Engineer: A bulky tryptophan, set in a helix, marks the site on this target, a DUF5611 domain-containing protein from Thermoplasmata. The binder is a nanobody, numbered sequentially along its chain rather than by an antibody scheme.

Target: MREYKIKKGHNVDLQDLVHKYFGVKGDVEKGFKFNAGAIGIVFIQKKGSSLFIDVEPSREKCSDFSVIRKWNDFLFEATGKTAKERKKELTKI

Starting nanobody: QVQLQESGGGLVQAGGSLRVSCAASGRTDSLYIMAWFRQAPGKEREFLAAMFAFNVAKYGDSVRGRFTISRDYAKNSVDLQLDGLRPEDTAVYYCAAGLSFDGTTSEEEKDYWGQGTQVTVSS

Here is the predicted structure of the unmutated complex.
């Protein structure tokens, strides 16, 4: 389980965003799991200004790097933070 | 917060094989990339292979087809299978790990490094 802080003032319809990227619908406040293809099985939950995500990755090898870009694009739209900003938050501990 | 420990190096004859392993401990859930580099005496450090999130792998051009990176879920490690070894593969092999999401294989983006394991290939 990993916590992603949402940028102050960043407002998105997270349920609509999950549908846009992964084609599924679910209650992001309660949290739900879904199959994200090559990414694996994803759990996502919004709590206040934080997004909690857990990924059970597929055990099959993937040579398609677009999976990494899709994930980074989703996290940018969901949090308003770039990969560099998210890395800085994780390494402060 | 993360420690990396390499193992599996040693002496092998040309044409032989070795498997080097990188075990990660500490807060490993913060790692997005685990990668292998090597450095021969008098040469710059060279990228060999990386295991990204979601089992996405990338290889350096000089080792494509000979080396294979894989994840060992039981040992929580990332391994590099070295096949078809040649004397020019003699080097210290380093495990590295980072938090980068952007697909870079640059050593400057790796936050954690192991101490290295020596691989020596005799003719």
């Amino acid at each position: 389980m990993r916590e992603y802080k949402i940028k102050k003032g960043h407002n998105v319809d997270l349920q609509d965003l999950v549908h846009k990227y992964f084609g599924v619908k679910g209650d992001v406040e309660k949290g739900f799991k879904f199959n994200a293809g090559a990414i694996g099985i994803v759990f996502i939950q919004k709590k206040g200004s934080s997004l909690f995500i857990d990924v059970e990755p597929s055990r099959e090898k993937c040579s398609d790097f677009s999976v990494i870009r899709k994930w980074n694009d989703f996290l940018f739209e969901a949090t308003g933070k770039t990969a560099k900003e998210r890395k800085k938050e994780l390494t402060k501990i | 917060q993360v420690q990396l420990q390499e193992s599996g190096g040693g002496l092998v004859q040309a044409g032989g094989s070795l498997r080097v392993s990188c075990a990660a401990s500490g807060r490993t859930d913060s790692l997005y990339i685990m990668a292998w580099f090597r450095q021969a005496p008098g040469k710059e450090r060279e990228f060999l292979a990386a295991m990204f999130a979601f089992n996405v792998a990338k290889y350096g051009d000089s080792v494509r087809g000979r080396f294979t990176i894989s994840r060992d879920y039981a040992k929580n490690s990332v391994d590099l299978q070295l096949d078809g070894l040649r004397p020019e593969d003699t080097a210290v092999y380093y495990c590295a790990a980072g938090l980068s999401f952007d697909g870079t294989t640059s050593e400057e983006e790796k936050d954690y490094w192991g101490q290295g394991t020596q691989v020596t290939v005799s003719s």

How do they meet?

Analyst: All structures and changes in binding here are computed, not measured. In CDR2, the binder's Phe54 lies against that tryptophan, Trp71, and the target's Ile39, Val55, Val67 and Ile68. The binder's Asn55 follows a target loop, while CDR3 reaches the target's Asn72 and Lys87.

Engineer: With that as the baseline, step one makes Y59F in CDR2, plus F101N and G103V in CDR3. What happens?

Analyst: Predicted affinity rises, giving a new baseline. Val103 adds hydrophobic packing on the target's Phe65 and Ile68, which glycine hardly reached. Asn101 keeps the backbone hydrogen bond to the target's Asn72, and position 59 stays without a lasting contact. The binder's Tyr32 gains a hydrogen bond to the target's Tyr4, while its Glu109 loses a salt bridge to Lys87. No single mutation can claim the gain.

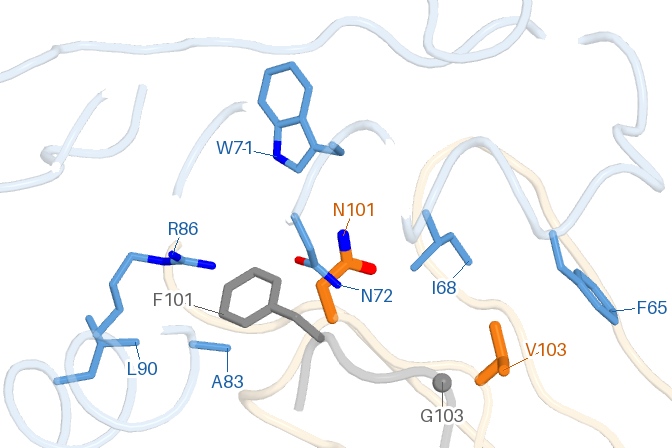
F101N and G103V near the target's Phe65, Ile68 and Asn72, with old side chains gray, new ones orange and target residues blue. Only one of the repeated predictions is pictured each time, with dashes for its possible hydrogen bonds; some don't hold up in repeat predictions, and the text doesn't count them.

Engineer: Next, Y32H in CDR1 with N55F and N101S?

Analyst: Predicted binding is far weaker, with no reliable placement of the nanobody, so the baseline stays. Asn55 was hydrogen bonding to the backbone of the target's Ser58, Arg59 and Glu60. A phenyl ring cannot do that, though the other mutations may contribute.

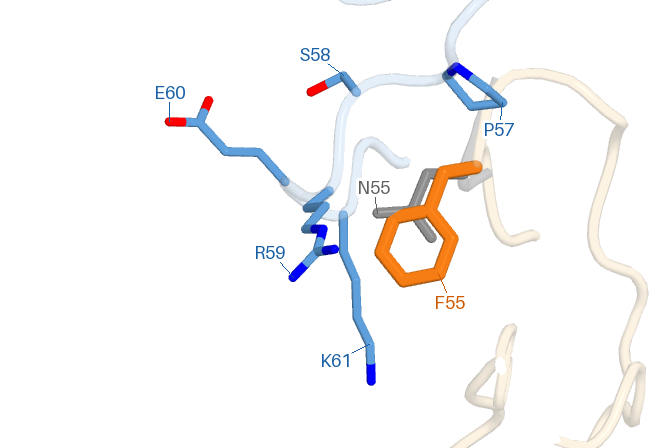
N55F beside the target loop from Pro57 to Lys61.

Engineer: What about D29L and S30R in CDR1, with V56T?

Analyst: These are expected to reduce affinity sharply, and the pose becomes uncertain. Threonine puts a hydroxyl where Val56 touched the target's Cys62, Phe65 and Ile68, and Arg30 brings positive charge near the target's Arg2. Either could be costly.

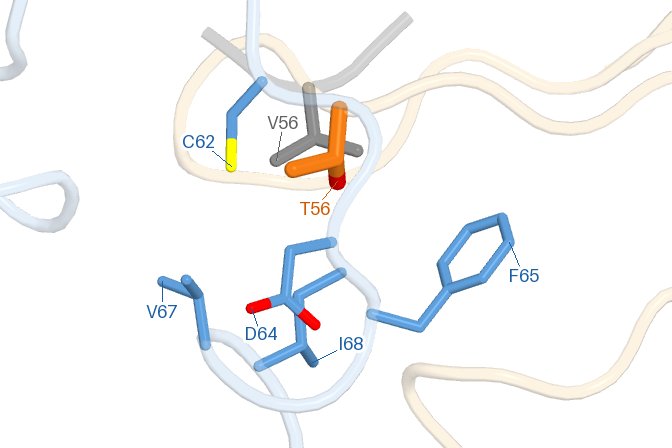
V56T with the target's Cys62, Phe65 and Ile68.

Engineer: And S30I, N55Y and N101T?

Analyst: That design is expected to be a weaker binder. Tyr55 rests along the target loop but gives up asparagine's hydrogen bonds to Ser58, Arg59 and Glu60. Ile30 loses a backbone bond to the target's Arg2. Thr101's new bond to the target's Arg86 apparently cannot compensate.

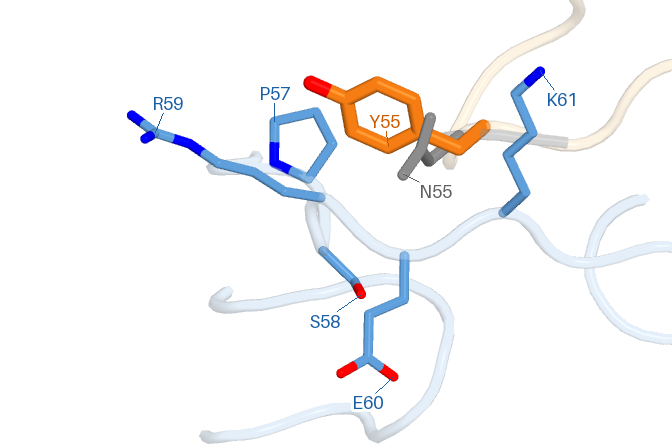
N55Y alongside the target's Pro57, Ser58 and Arg59.

Engineer: How does N101Y fare alone?

Analyst: Predicted affinity falls. The ring reaches the target's Trp71 and hydrogen bonds to Tyr4, but the binder's Tyr32 loses its hold on Tyr4 and Arg2, and Phe54 leaves the target's Ile68. The new contacts seem to displace existing ones.

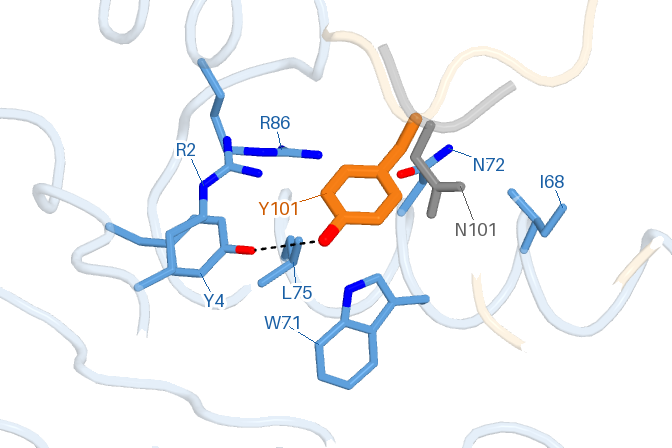
N101Y among the target's Tyr4, Trp71 and Asn72.

Engineer: Step six is L31I, in CDR1.

Analyst: Predicted binding is stronger, and Ile31 joins the baseline. Neither side chain touches the target consistently, so contacts offer no explanation.

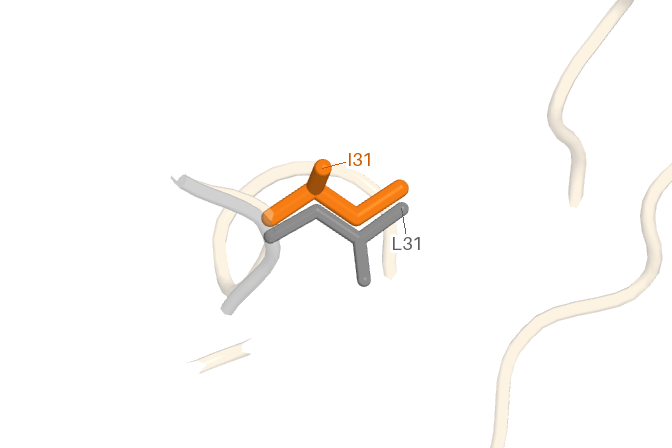
L31I, with no target residue close enough to draw.

Engineer: Then S30T, S100D and N101D?

Analyst: The set is predicted to be severely damaging. Asp101 forms a salt bridge with the target's Arg86, Asp100 meets Lys87, and Thr30 stays on Leu90. But Asn101's additional hydrogen bond to Asn72 goes, as do the binder's Tyr32 bond to Tyr4 and Phe54 contact with Ile68. Pairing charges may not repay the cost of stripping water from them.

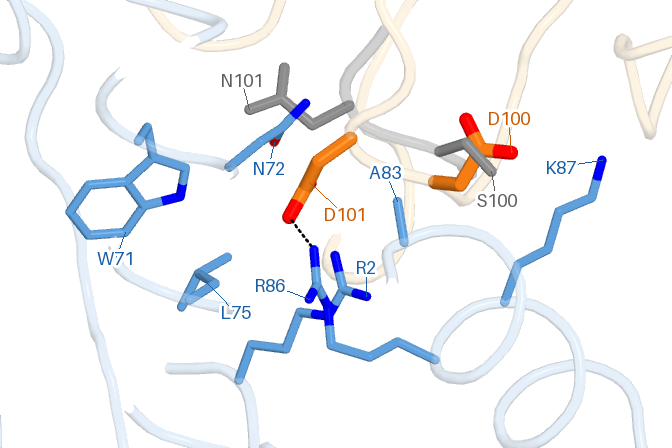
N101D and S100D near the target's Asn72, Arg86 and Lys87.

Engineer: What do S30D, F52Y and F54W do?

Analyst: Predicted affinity drops steeply, and no convincing complex emerges. Phe52 lay on the target's Phe65 and Ile68, and Phe54 in the hydrophobic patch by Trp71. An added hydroxyl or larger ring may fit poorly there, although Asp30 could share the blame.

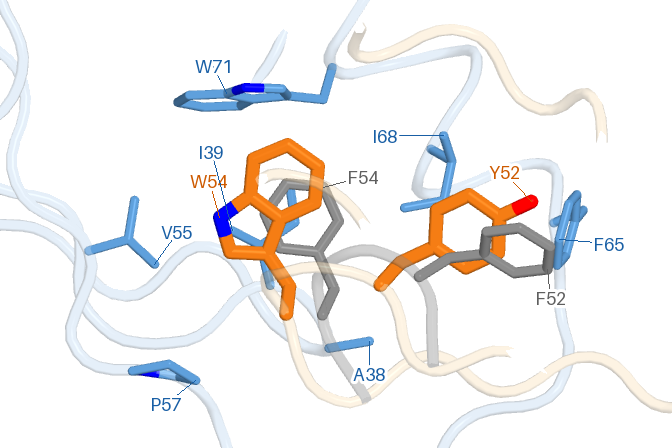
F54W and F52Y with the target's Ile39, Phe65, Ile68 and Trp71.

Engineer: And I33T, in CDR1?

Analyst: It is expected to enhance affinity and is carried forward. Position 33 makes no persistent target contact either way. The binder's Phe52 actually loses the target's Phe65 and Ile68, and Val56 loses Ile68, so the contacts leave this gain unexplained.

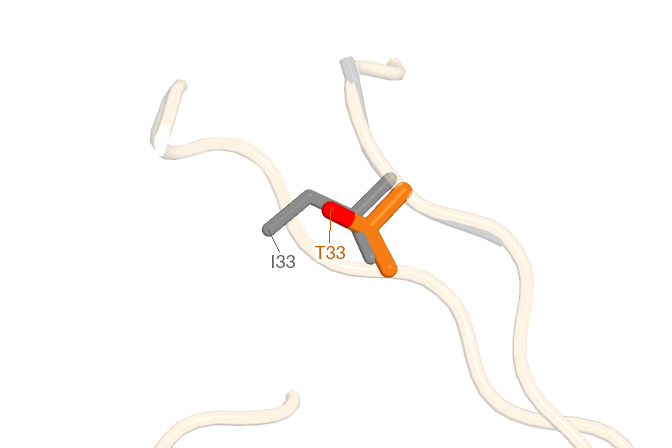
I33T, with no target residue within drawing range.

Engineer: How does N101Y behave on this baseline?

Analyst: Predicted binding is much weaker. Tyrosine lies against the target's Trp71 and Leu75, keeping the backbone bond to Asn72 but losing asparagine's other contacts with Asn72 and Ile68. The binder's Leu99 also leaves Lys87. Again, the ring appears to unsettle its neighbors.

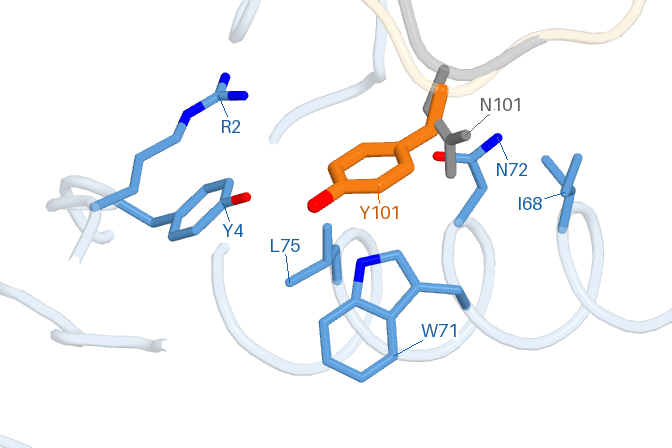
N101Y beside the target's Trp71, Asn72 and Leu75.

Engineer: Step eleven combines S30D, A57I and S100D.

Analyst: Predicted affinity declines. Asp100 gains a salt bridge to the target's Lys87, Asp30 stays on Leu90, and Ile57 touches Lys61 and bonds backbone to backbone with Cys62. However, the binder's Asn55 loses its hydrogen bonds to the target's Arg59 and Glu60, which may outweigh those additions.

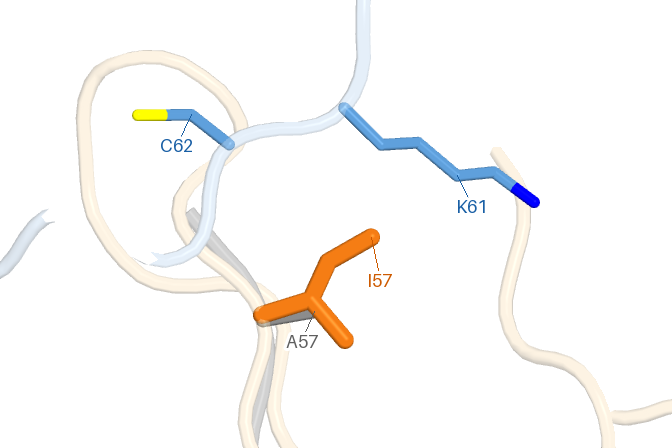
A57I next to the target's Lys61 and Cys62.

Engineer: What of D29E, L99M and N101S?

Analyst: They are expected to reduce affinity. Glu29 still only grazes the target, and Met99 meets its Lys87 as leucine did. Ser101 hydrogen bonds to the target's Asn72 and Arg86 but lacks asparagine's close fit against Ile68 and Asn72, a possible cause.

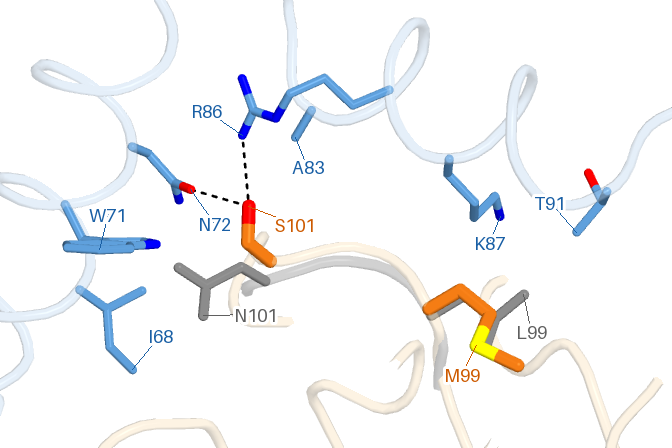
N101S and L99M near the target's Asn72, Arg86 and Lys87.

Engineer: And F54W with K58R and D102Q?

Analyst: Expect a far weaker binder, by the prediction. Trp54 occupies the same patch but trades the target's Ile68 for Pro57. Arg58 stays on the target's Phe65 and Gln102 remains peripheral, so the larger ring is the likeliest cause, though it is not isolated.

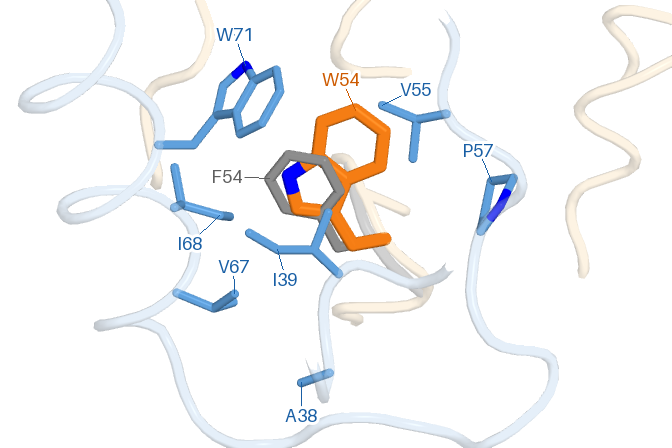
F54W among the target's Ile39, Val55, Pro57, Ile68 and Trp71.

Engineer: Next come Y32L, N101R and D102N.

Analyst: Predicted binding weakens greatly, leaving no dependable pose. Leucine cannot make Tyr32's hydrogen bond to the target's Tyr4, and Arg101 would put a long, positive side chain near the target's Arg86. Both are plausible liabilities.

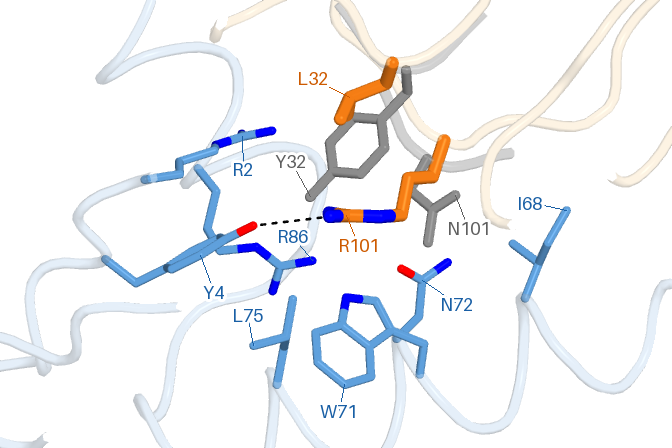
N101R and Y32L with the target's Arg2, Tyr4, Asn72 and Arg86.

Engineer: How about R27L in CDR1, with F54Y and N55R?

Analyst: These are predicted to be highly damaging, and the binding mode is unresolved. Leucine removes Arg27's hydrogen bond to the backbone of the target's Leu90. Tyr54 brings a hydroxyl into hydrophobic surroundings, and Arg55 replaces a compact amide beside the target's positive Lys61. Their effects cannot be separated.

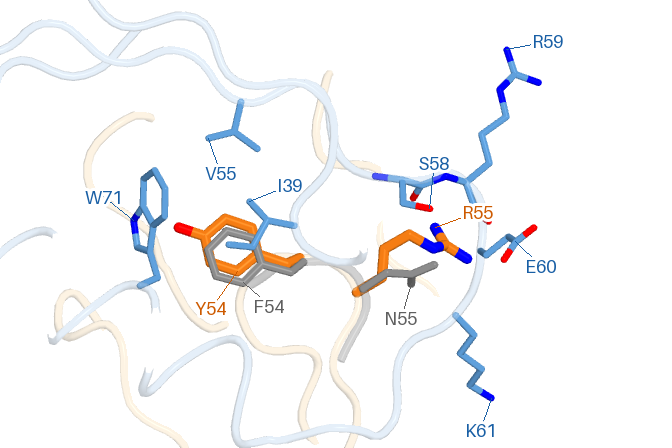
F54Y and N55R near the target's Ile39, Trp71 and the loop from Ser58 to Lys61.

Engineer: What does A53D do, in CDR2?

Analyst: Predicted affinity falls. Alanine only brushed the target's Ile68, whereas aspartate forms a salt bridge with Arg2, and CDR1 gains backbone bonds to that arginine. These contacts do not explain the loss, though a charge beside hydrophobic Ile68 may be costly.

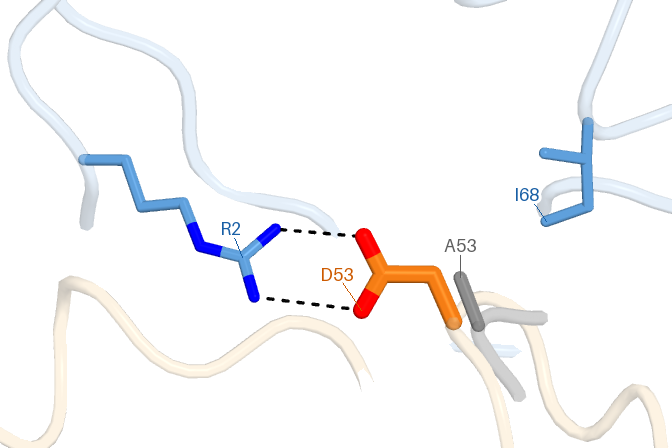
A53D with the target's Arg2 and Ile68.

Engineer: And V56I, A57P and S100A?

Analyst: Together they are predicted to be advantageous, and become the baseline. The longer Ile56 reaches the target's Ile68 as well as Cys62 and Phe65, and the binder's Phe52 regains Phe65 and Ile68. Pro57 rests on the target's Lys61 and may stiffen CDR2, while Ala100 stays marginal. The credit belongs to the group.

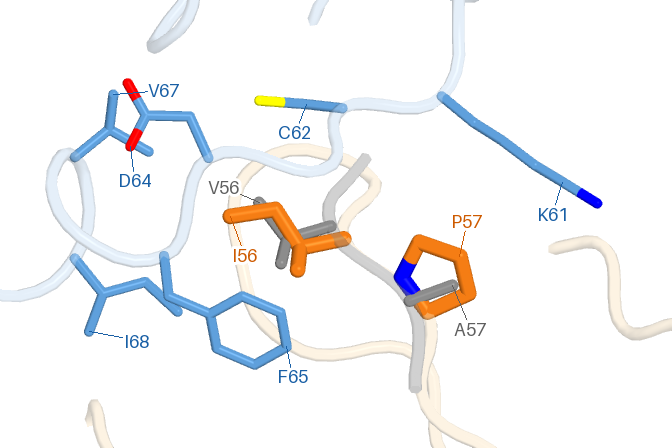
V56I and A57P beside the target's Lys61, Cys62, Phe65 and Ile68.

Engineer: Which design comes out best?

Analyst: That last one, carrying L31I, I33T, V56I, A57P, Y59F, S100A, F101N and G103V. Its predicted binding is far stronger than the starting design's, with moderate confidence in the modelled interface.

Final nanobody: QVQLQESGGGLVQAGGSLRVSCAASGRTDSIYTMAWFRQAPGKEREFLAAMFAFNIPKFGDSVRGRFTISRDYAKNSVDLQLDGLRPEDTAVYYCAAGLANDVTTSEEEKDYWGQGTQVTVSS

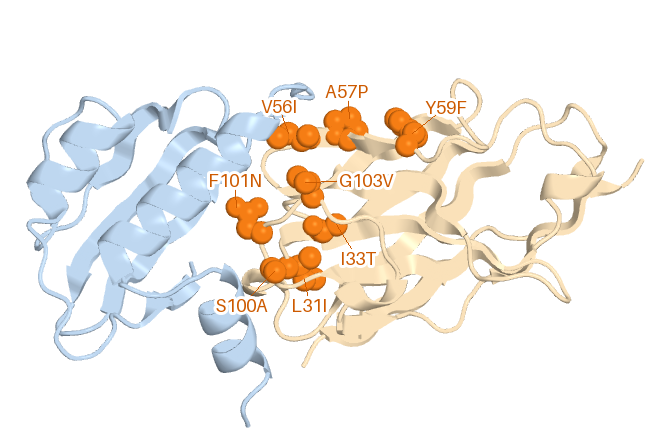
The final complex, with the target pale blue, the binder pale orange and side chains that differ from the start as orange spheres.

Engineer: So what does this target want from a binder?

Analyst: The predictions favor Phe54 in the patch around the target's Trp71, with hydrophobic Phe52, Ile56 and Val103 covering its Phe65 and Ile68. They favor compact amides at binder positions 55 and 101, hydrogen bonding to the target's loop backbone and Asn72 respectively. At the edges, the binder's Tyr32 bonds to the target's Tyr4 and Trp71, while Leu99 and Asp111 engage its Lys87.

They argue against tyrosine at 101 and, from grouped mutations only, against larger rings at 54 or bulky replacements at 55. Adding aspartate at 53, 100 or 101 can create a salt bridge, yet every design that does so has weaker predicted binding.